# Reading a Helical Binder Against SrrA, Residue by Residue

The target is SrrA, a transcriptional regulator from Staphylococcus, shown here as a stretch that may be one domain of it. The binder covers a largely greasy surface built from two helical stretches of the target. The first runs from P3 to K14 and offers Y6, L9, I10 and A13; the second runs from L48 to M62 and offers L52, V55 and A59. F73, on a strand, adds an aromatic ring. The loop residues M1, T2, P16 and V75 to N78 complete the site, and the charged residues E7, K14, K51 and E58 are scattered through it.

Every structure and every outcome below was computed by a model; nothing was measured in a laboratory.

Target sequence: MTPKEYELLIYLAKTPNKVFDREQLLKEVWHYEFYGDLRTVDTHVKRLREKLNRVSSEAAHMIQTVWGVGYKFEVKSNDEPAK

Starting binder sequence: SNSSETRGQKLYKAFVEVLEADKEEIKEELIEEEGLDEETAEKIVDKKFKEGVKVAKKIAKLAD

The two are predicted to dock like this:
Amino acid sequence: MTPKEYELLIYLAKTPNKVFDREQLLKEVWHYEFYGDLRTVDTHVKRLREKLNRVSSEAAHMIQTVWGVGYKFEVKSNDEPAK
Amino acid sequence: SNSSETRGQKLYKAFVEVLEADKEEIKEELIEEEGLDEETAEKIVDKKFKEGVKVAKKIAKLAD
């Protein structure tokens, strides 16, 4: 895992269930104040999911694409009773 | 052993495993890309790992 993949994971995971658009992620994780390549975010999310999936498919799926908006780290409670 | 391991405990272990496995790669990139000496890079990696563990604990708690 590269430093930016790590920072992206932690940035998303520390504020669970909040959606961040790609421009915000470039600004906050890469510290880009000017035009940056938005595909950088997509590439890092892909690599991060691949690395998480090696140890836990559930962990990898917590990084969610919100189409037309951006990305979030989603945590759903699993305390509903099942029958 | 005990079948009481929760969904959160499993997730915590997975995150810590990823964070631990990649510490050396992160250190090497800090040295090569940022021009840091090894001692400084290692301190940064240790700090990042501790932060990541705190976040992993928070996620595990929310998942349970």
């Amino acid at each position: 895992m590269t430093p930016k993949e790590y920072e992206l994971l932690i940035y998303l995971a520390k504020t669970p269930n909040k959606v961040f658009d790609r421009e915000q992620l470039l600004k906050e994780v890469w510290h880009y104040e000017f035009y940056g390549d938005l595909r950088t975010v997509d590439t890092h999310v892909k690599r991060l999911r691949e690395k998480l999936n090696r140890v836990s498919s559930e962990a990898a799926h917590m990084i969610q694409t919100v189409w037309g908006v951006g990305y979030k780290f989603e945590v759903k409670s699993n305390d509903e009773p099942a029958k | 052993s005990n079948s009481s391991e929760t969904r959160g405990q499993k997730l915590y272990k997975a995150f810590v495993e990823v964070l631990e496995a990649d510490k050396e790669e992160i250190k090497e990139e800090l040295i090569e890309e940022e021009g840091l000496d090894e001692e400084t890079a290692e301190k940064i990696v240790d700090k990042k790992f501790k932060e990541g563990v705190k976040v992993a604990k928070k996620i595990a708690k929310l998942a349970d």

The starting binder is a 64-residue minibinder that touches the target with two helices. On helix 1, L11, F15 and V18 covered the target's second helical stretch, while L19, I26 and L30 reached Y6 and P3. R7 formed a salt bridge with target E58, and D22 and E25 hydrogen-bonded to the backbone of target M1. On helix 2, K48 paired with target E7, while V55, I59 and L62 lay against A13, P16 and V75. In each variant, several mutations were made together in the parent sequence, the best design so far.

## 1. L11Q, E51F, I59S and L62Y

In the L11Q, E51F, I59S, L62Y variant, the binder's hold on the target was predicted to be weaker, so the parent sequence stayed as it was. L11 had covered target E58, A59 and M62; Q11 kept only M62 and gained a hydrogen bond to the backbone of E74. S59 kept F73 but lost A13, P16 and V75, and Y62 lost V75. F51 made only glancing contact with Y6 and I10. The binder also shifted its pose. A likely reason is that two greasy side chains became polar on a greasy surface.

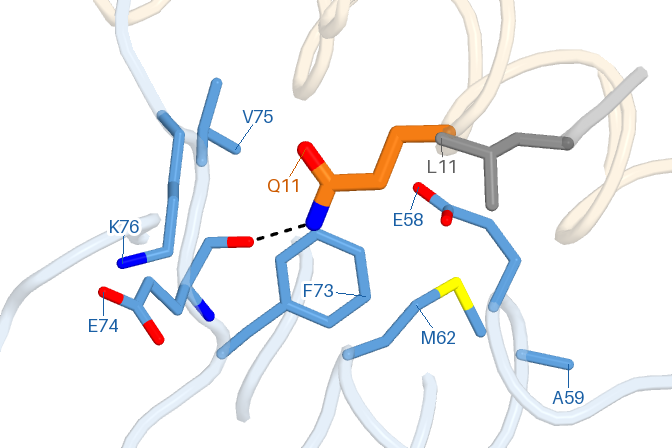
Close-up of L11Q, with the old side chain in gray, the new one in orange and target residues including E58, A59, M62 and E74 in blue. These views use one predicted model apiece and draw its polar contacts as dashes; the description keeps to bonds found in a majority of the models.

## 2. R7L, F15D, L30M and E51Q

Introduced into this binder, R7L, F15D, L30M and E51Q were together predicted to be a severe setback for binding, and the parent was kept. The model could not place this variant reliably, so its new contacts cannot be read. In the parent, R7 paired with target E58, F15 covered L52, A59, M62 and F73, L30 met P3, and E51 lay on I10. F15D probably hurt, since it puts a negative charge where a ring had sat among greasy residues, but the four effects cannot be separated.

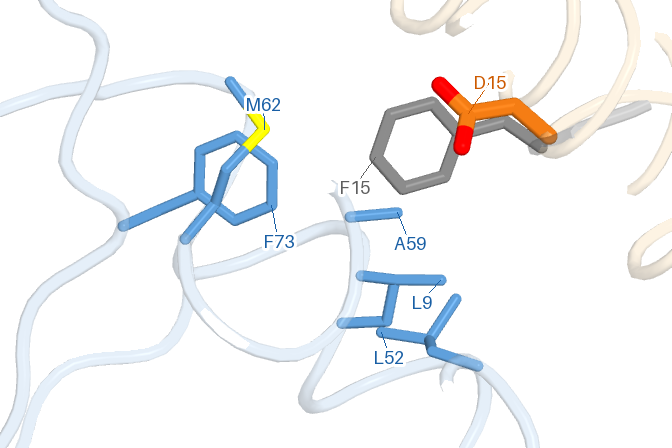
F15D laid onto the earlier design's pose, with target residues L9, L52, A59, M62 and F73.

## 3. R7L, E25L, K48E and F49L

The computed verdict on R7L, E25L, K48E and F49L was greatly reduced binding, and the parent did not change. Again no dependable placement emerged. At stake were R7's salt bridge with target E58, E25's hydrogen bond to the backbone of M1, and K48's salt bridge with target E7; F49 had only grazed Y6. K48E would set a negative side chain near the negative E7, a plausible source of repulsion, though not an isolated one.

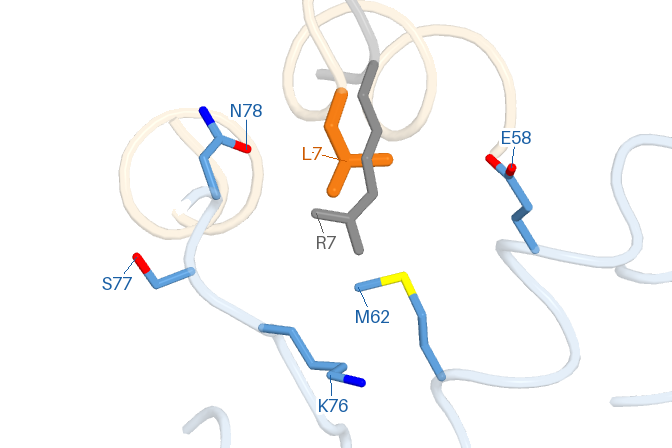
Close-up of R7L, with target residues E58, M62, K76, S77 and N78.

## 4. R7V, F15V, F49E and V55A

Taken as a whole, the R7V, F15V, F49E, V55A variant was expected to bind the target far less tightly than the parent sequence, which stayed in place. The model gave no trustworthy pose. Valine at position 7 cannot carry arginine's charge to target E58, which may have contributed. F15V also shrank a side chain that had touched four target residues, and V55A trimmed one that had met A13 and K14. The variant does not show which change mattered most.

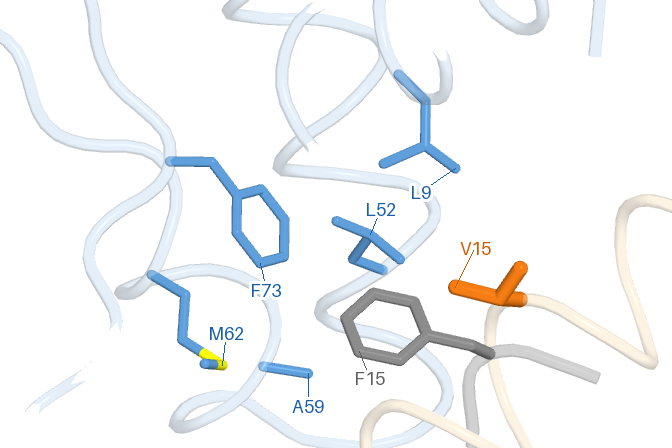
Close-up of F15V, with target residues L9, L52, A59, M62 and F73.

## 5. R7Q, A14F, K48V and E51V

In the R7Q, A14F, K48V, E51V variant, the binder's hold on the target was predicted to be far weaker, and the parent was retained. Its placement was too uncertain to interpret. Glutamine is polar but uncharged and valine is greasy, so neither could keep the parent's salt bridges, from R7 to target E58 and from K48 to target E7. That loss is a reasonable suspect. A14F also put a bulky ring where a small alanine had only brushed V55 and S56.

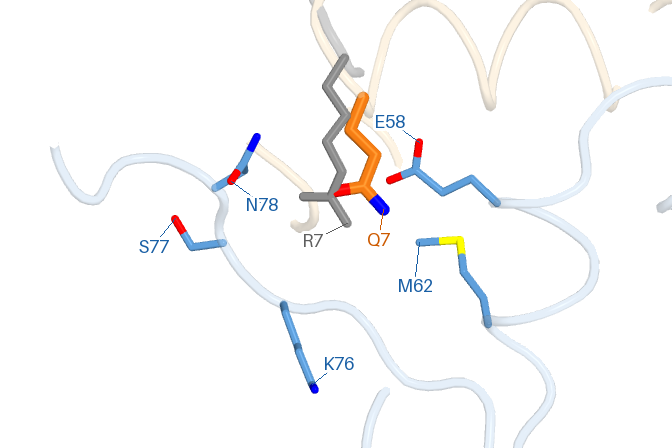
R7Q laid onto the earlier design's pose, with target residues E58, M62, K76, S77 and N78.

## 6. F15L, I26V, I59V and L62I

Introduced into this binder, F15L, I26V, I59V and L62I were together predicted to be a neutral change for binding, and the parent sequence was not replaced. L15 kept F73 but lost L52, A59 and M62. V26 still covered P3 and Y6, I62 still covered P16 and V75, and V59 gave up only P16. Elsewhere, L19 gained contact with L9 and I10 and a backbone hydrogen bond to Y6, while K48 lost its own backbone bond to Y6. All four replacements stayed greasy, which probably helped the interface absorb them.

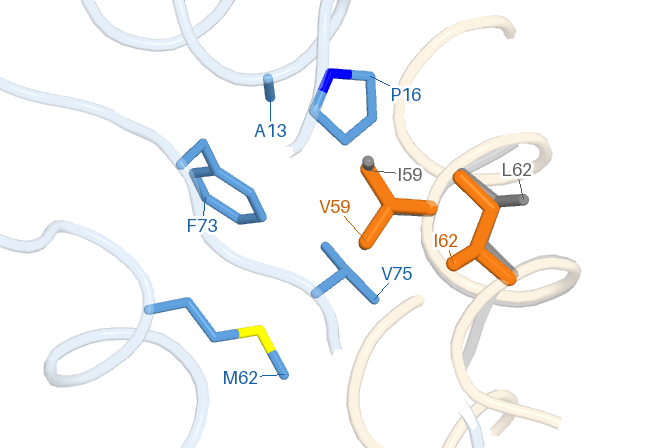
Close-up of I59V and L62I, with target residues A13, P16, M62, F73 and V75.

## 7. F15I, E29N, K48A and V55E

The predicted verdict on F15I, E29N, K48A and V55E was greatly reduced binding, and the parent stood. No reliable pose was available. Before the change, F15 covered L52, A59, M62 and F73, E29 met T2 and P3, and V55 met A13 and K14. K48A removed the positive charge that had paired with target E7, a likely cost, although the other three mutations may share the blame.

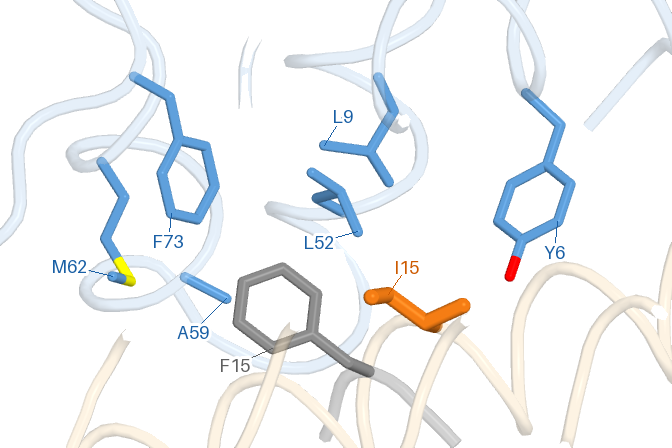
Close-up of F15I, with target residues Y6, L9, L52, A59, M62 and F73.

## 8. E17K, D22G, E24P and V55A

Taken as a whole, the E17K, D22G, E24P, V55A variant was expected to bind the target about as tightly as the parent, which was left unchanged. K17 still covered V55, and A55 still covered A13 and K14, so the smaller side chain kept its neighbors. G22 lost D22's hydrogen bond to the backbone of M1. Position 24 had no steady contact before or after. K48 lost its packing and backbone hydrogen bond to Y6, while L19 gained a backbone bond to Y6 and F15 reached L9. These gains and losses may roughly have offset each other.

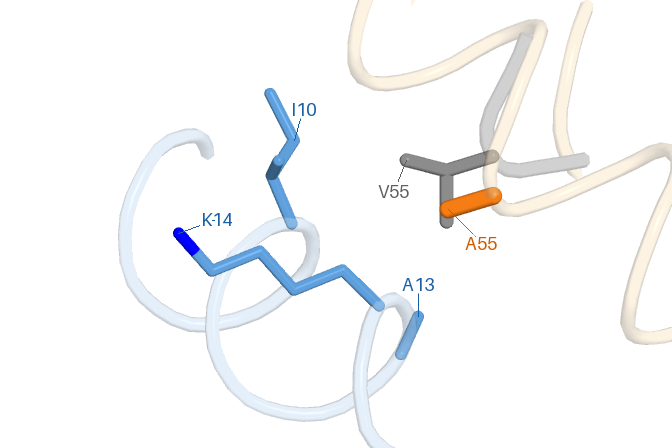
Close-up of V55A, with target residues I10, A13 and K14.

## 9. E17K, K58R, I59L and L62I

In the E17K, K58R, I59L, L62I variant, the binder's hold on the target was predicted to be essentially unchanged, so the parent stayed. K17 again kept V55. R58 lost K58's hydrogen bond to the backbone of K14, L59 dropped V75, and I62 dropped P16. R7 and L11 also lost contact with E58, and L11 with A59. In return, F15 gained L9, I10 and A13. This extra greasy contact may have compensated.

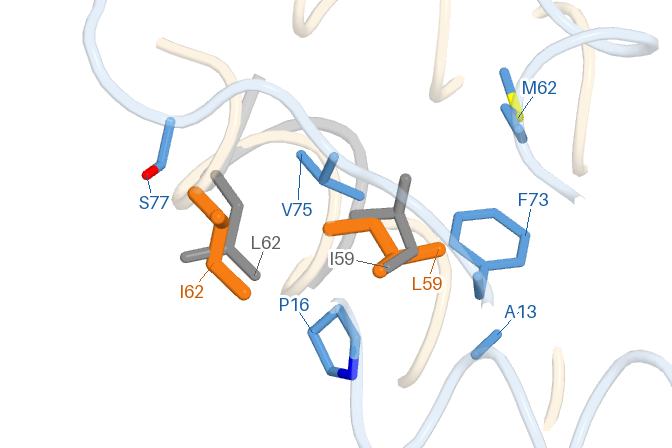
Close-up of I59L and L62I, with target residues including A13, P16, F73 and V75.

## 10. K10R, V18F, E29F and I44R

Introduced into this binder, K10R, V18F, E29F and I44R were together predicted to be an improvement for binding, and all four entered the parent sequence. V18 had touched M1, L52 and V55; F18 kept these and added L9, L48 and K51. R10 gained a salt bridge with target E58, while F29 held the same T2 and P3 as before. R44 touched nothing, like I44. The larger greasy surface of phenylalanine at position 18 is a likely contributor, but it was not tested alone.

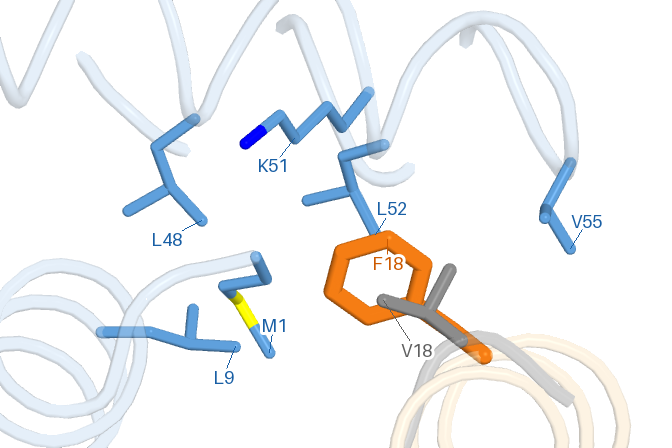
Close-up of V18F, with target residues M1, L9, L48, K51, L52 and V55.

## 11. R7N, L30I, K48I and E51A

The computed verdict on R7N, L30I, K48I and E51A was reduced binding, and the newly updated parent was kept. N7 lost both the salt bridge with target E58 and the hydrogen bond to the backbone of K76. I48 still lay on Y6 and kept its backbone bond there, but the salt bridge with target E7 was gone. I30 only skimmed P3, and A51 no longer reached I10. The loss of two opposite-charge pairs probably explains part of the drop.

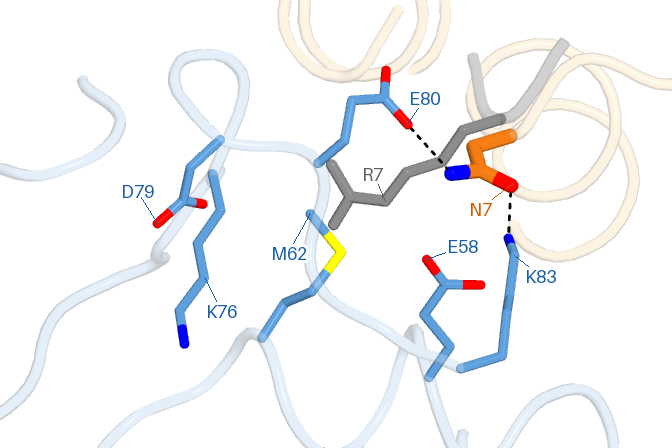
Close-up of R7N, with target residues including E58, M62, K76 and D79.

## 12. D22F, K23R, V55A and L62I

Taken as a whole, the D22F, K23R, V55A, L62I variant was expected to bind the target more tightly than the parent, and it became the new parent. F22 gave up D22's hydrogen bond to the backbone of M1, but covered both M1 and Y6. A55 lost I10 yet kept A13 and K14, I62 held P16 and V75 as L62 had, and R23 only grazed Y6. F15 shifted from A59 and M62 toward L9 and A13. The new aromatic contact at position 22 may have helped, though the credit remains shared.

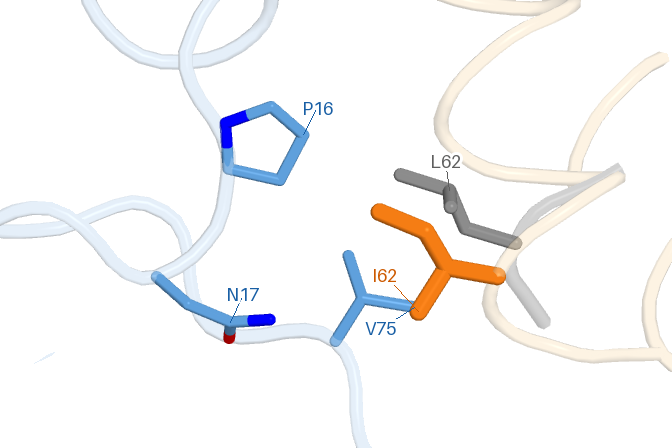
Close-up of L62I, with target residues P16, N17 and V75.

## 13. R7F, I26V, I59L and I62Y

In the R7F, I26V, I59L, I62Y variant, the binder's hold on the target was predicted to be far weaker, and the parent was retained. F7 lay on P81 instead of pairing with E58. V26 lost only T2, L59 exchanged V75 for P16, and Y62 added N17, including a hydrogen bond. E51 even gained a salt bridge with target K14. With so many contacts kept or gained, the loss of arginine's charge is the clearest suspect, but contacts alone do not account for so large a drop.

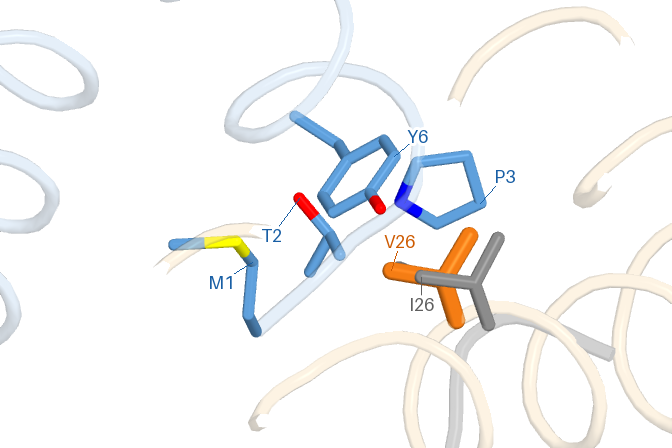
Close-up of I26V, with target residues M1, T2, P3 and Y6.

## 14. R7E, A14I, F18Y and I26A

Introduced into this binder, R7E, A14I, F18Y and I26A were together predicted to be a severe setback for binding, and the parent did not change. E7 of the binder put a negative charge close to target E58, also negative, so repulsion is a likely factor. Y18 lost M1 and L9, and A26 merely grazed M1 and P3 where I26 had covered M1, T2, P3 and Y6. I14 brushed S56, E58 and A59 without settling on any of them.

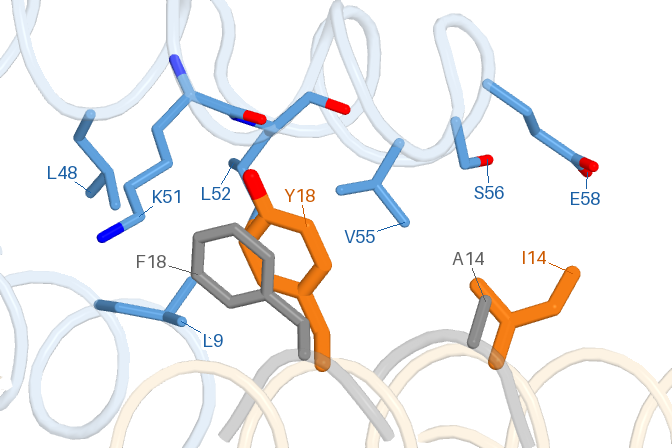
Close-up of F18Y and A14I, with target residues including L48, L52, V55, S56 and E58.

## 15. S4N, R10H, F15L and F29R

The predicted verdict on S4N, R10H, F15L and F29R was improved binding, and all four mutations were carried forward. R29 kept F29's contacts with T2 and P3 and added a hydrogen bond to the backbone of M1, an interaction phenylalanine's side chain cannot make. L15 kept F73 but lost L9 and A13. H10 only brushed S56 and E58, and N4 touched nothing. Nearby, R7 regained its packing on E58, L11 met A59 and F18 met L48. R29's added bond may have contributed, but no single mutation was isolated.

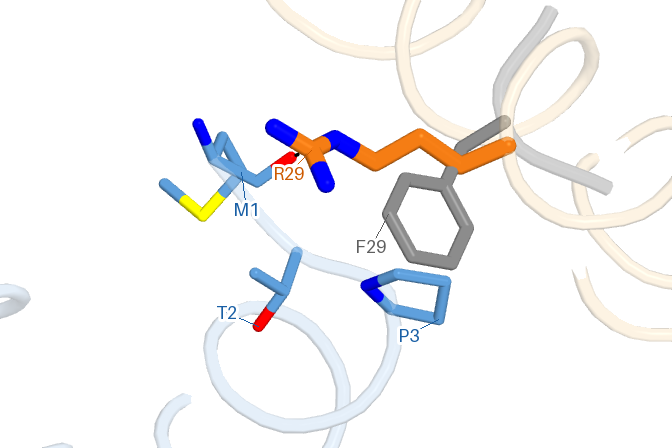
Close-up of F29R, with target residues M1, T2 and P3.

## 16. F22M, I26T, I62L and A63F

Taken as a whole, the F22M, I26T, I62L, A63F variant was expected to bind the target far less tightly than the parent, which stayed. With no dependable pose, its contacts cannot be compared. F22 had covered M1 and Y6, I26 had covered M1, T2, P3 and Y6, I62 had met P16 and V75, and A63 had only brushed V75, K76 and S77. Threonine brings a polar group to a greasy spot, one plausible cost among several.

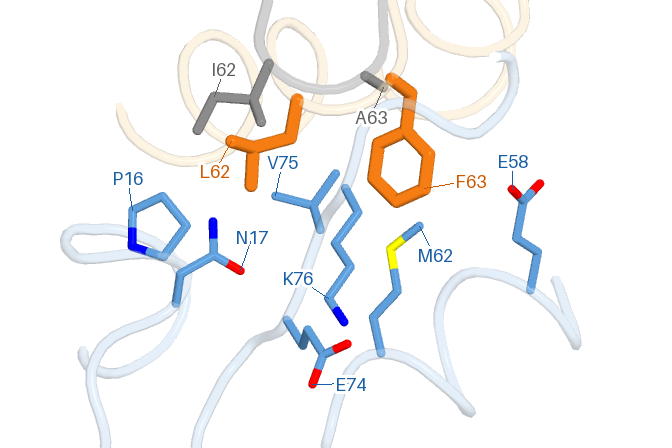
I62L and A63F laid onto the earlier design's pose, with target residues including P16, M62, V75 and K76.

## 17. F18I, L19V, E33R and E51I

In the F18I, L19V, E33R, E51I variant, the binder's hold on the target was predicted to be far weaker, and the parent was kept. I18 retained L52 and V55 but lost M1, L9, L48 and K51. V19 only grazed Y6, losing I10 and the backbone hydrogen bond to Y6. R33 lost a glancing touch on P3, and I51 still merely brushed I10. R7, L11 and L15 each lost a contact too, while K48 and A63 gained backbone hydrogen bonds to Y6 and N78. Smaller greasy side chains at 18 and 19 probably left less surface covered.

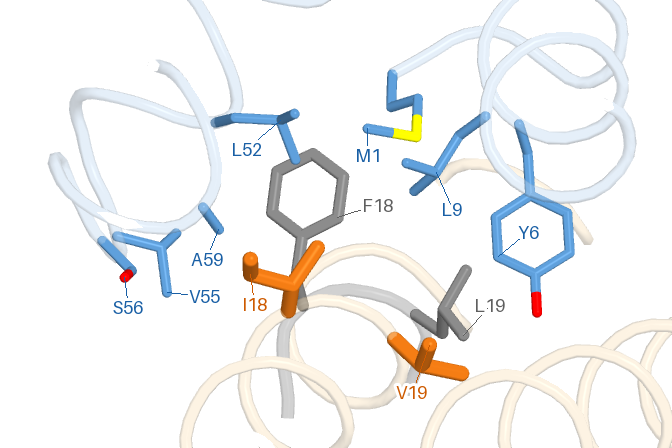
Close-up of F18I and L19V, with target residues including M1, Y6, L9, L52 and V55.

## The final design

The best design overall was the one from variant 15, predicted to bind far better than the starting binder. It differs from the start by S4N, K10H, F15L, V18F, D22F, K23R, E29R, I44R, V55A and L62I.

Final binder sequence: SNSNETRGQHLYKALVEFLEAFREEIKERLIEEEGLDEETAEKRVDKKFKEGVKAAKKIAKIAD

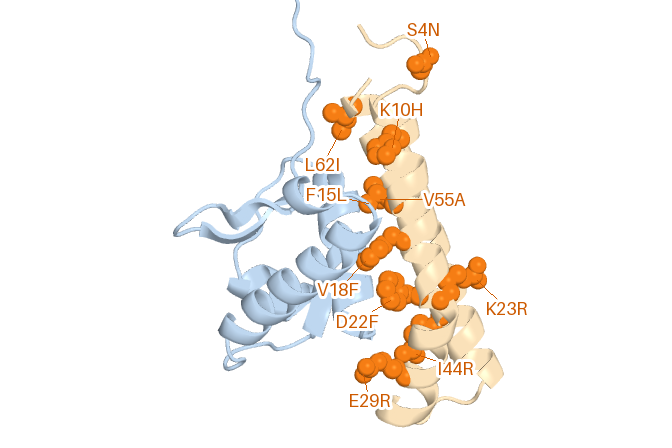
The whole final complex, with the target in pale blue, the binder in pale orange and the side chains that differ from the start as orange spheres.

## What this target wants from a binder

The predictions favor a greasy stripe along helix 1 with charged residues at chosen points. Position 18 carries much of the interface: phenylalanine reached M1, L9, L48, K51, L52 and V55, and the variants with tyrosine or isoleucine there fared far worse, though always alongside other mutations. Position 22 appears to suit phenylalanine, against M1 and Y6. Leucine is favored at 11 and 19. Position 15 accepts leucine as well as phenylalanine, while variants with aspartate, valine or isoleucine there did badly. At 26, isoleucine is the safest choice: valine was neutral in one combination, but alanine and threonine appeared only in variants that fell far behind.

Charge matters most clearly at position 7. Arginine pairs with target E58, and every variant that replaced it was predicted to bind worse, although never as a lone mutation. Lysine at 48, which pairs with target E7, shows the same pattern. At 29, arginine can combine contact with T2 and P3 with a hydrogen bond to the backbone of M1.

Helix 2 needs modest, greasy side chains. Alanine suffices at 55, isoleucine or leucine serves at 62, and 59 tolerated valine or leucine in neutral variants. The predictions advise against negative side chains near target E7 or E58, polar replacements within the greasy stripe, and bulky ones at 14 or 63, with the caution that these last were seen only in mixed company.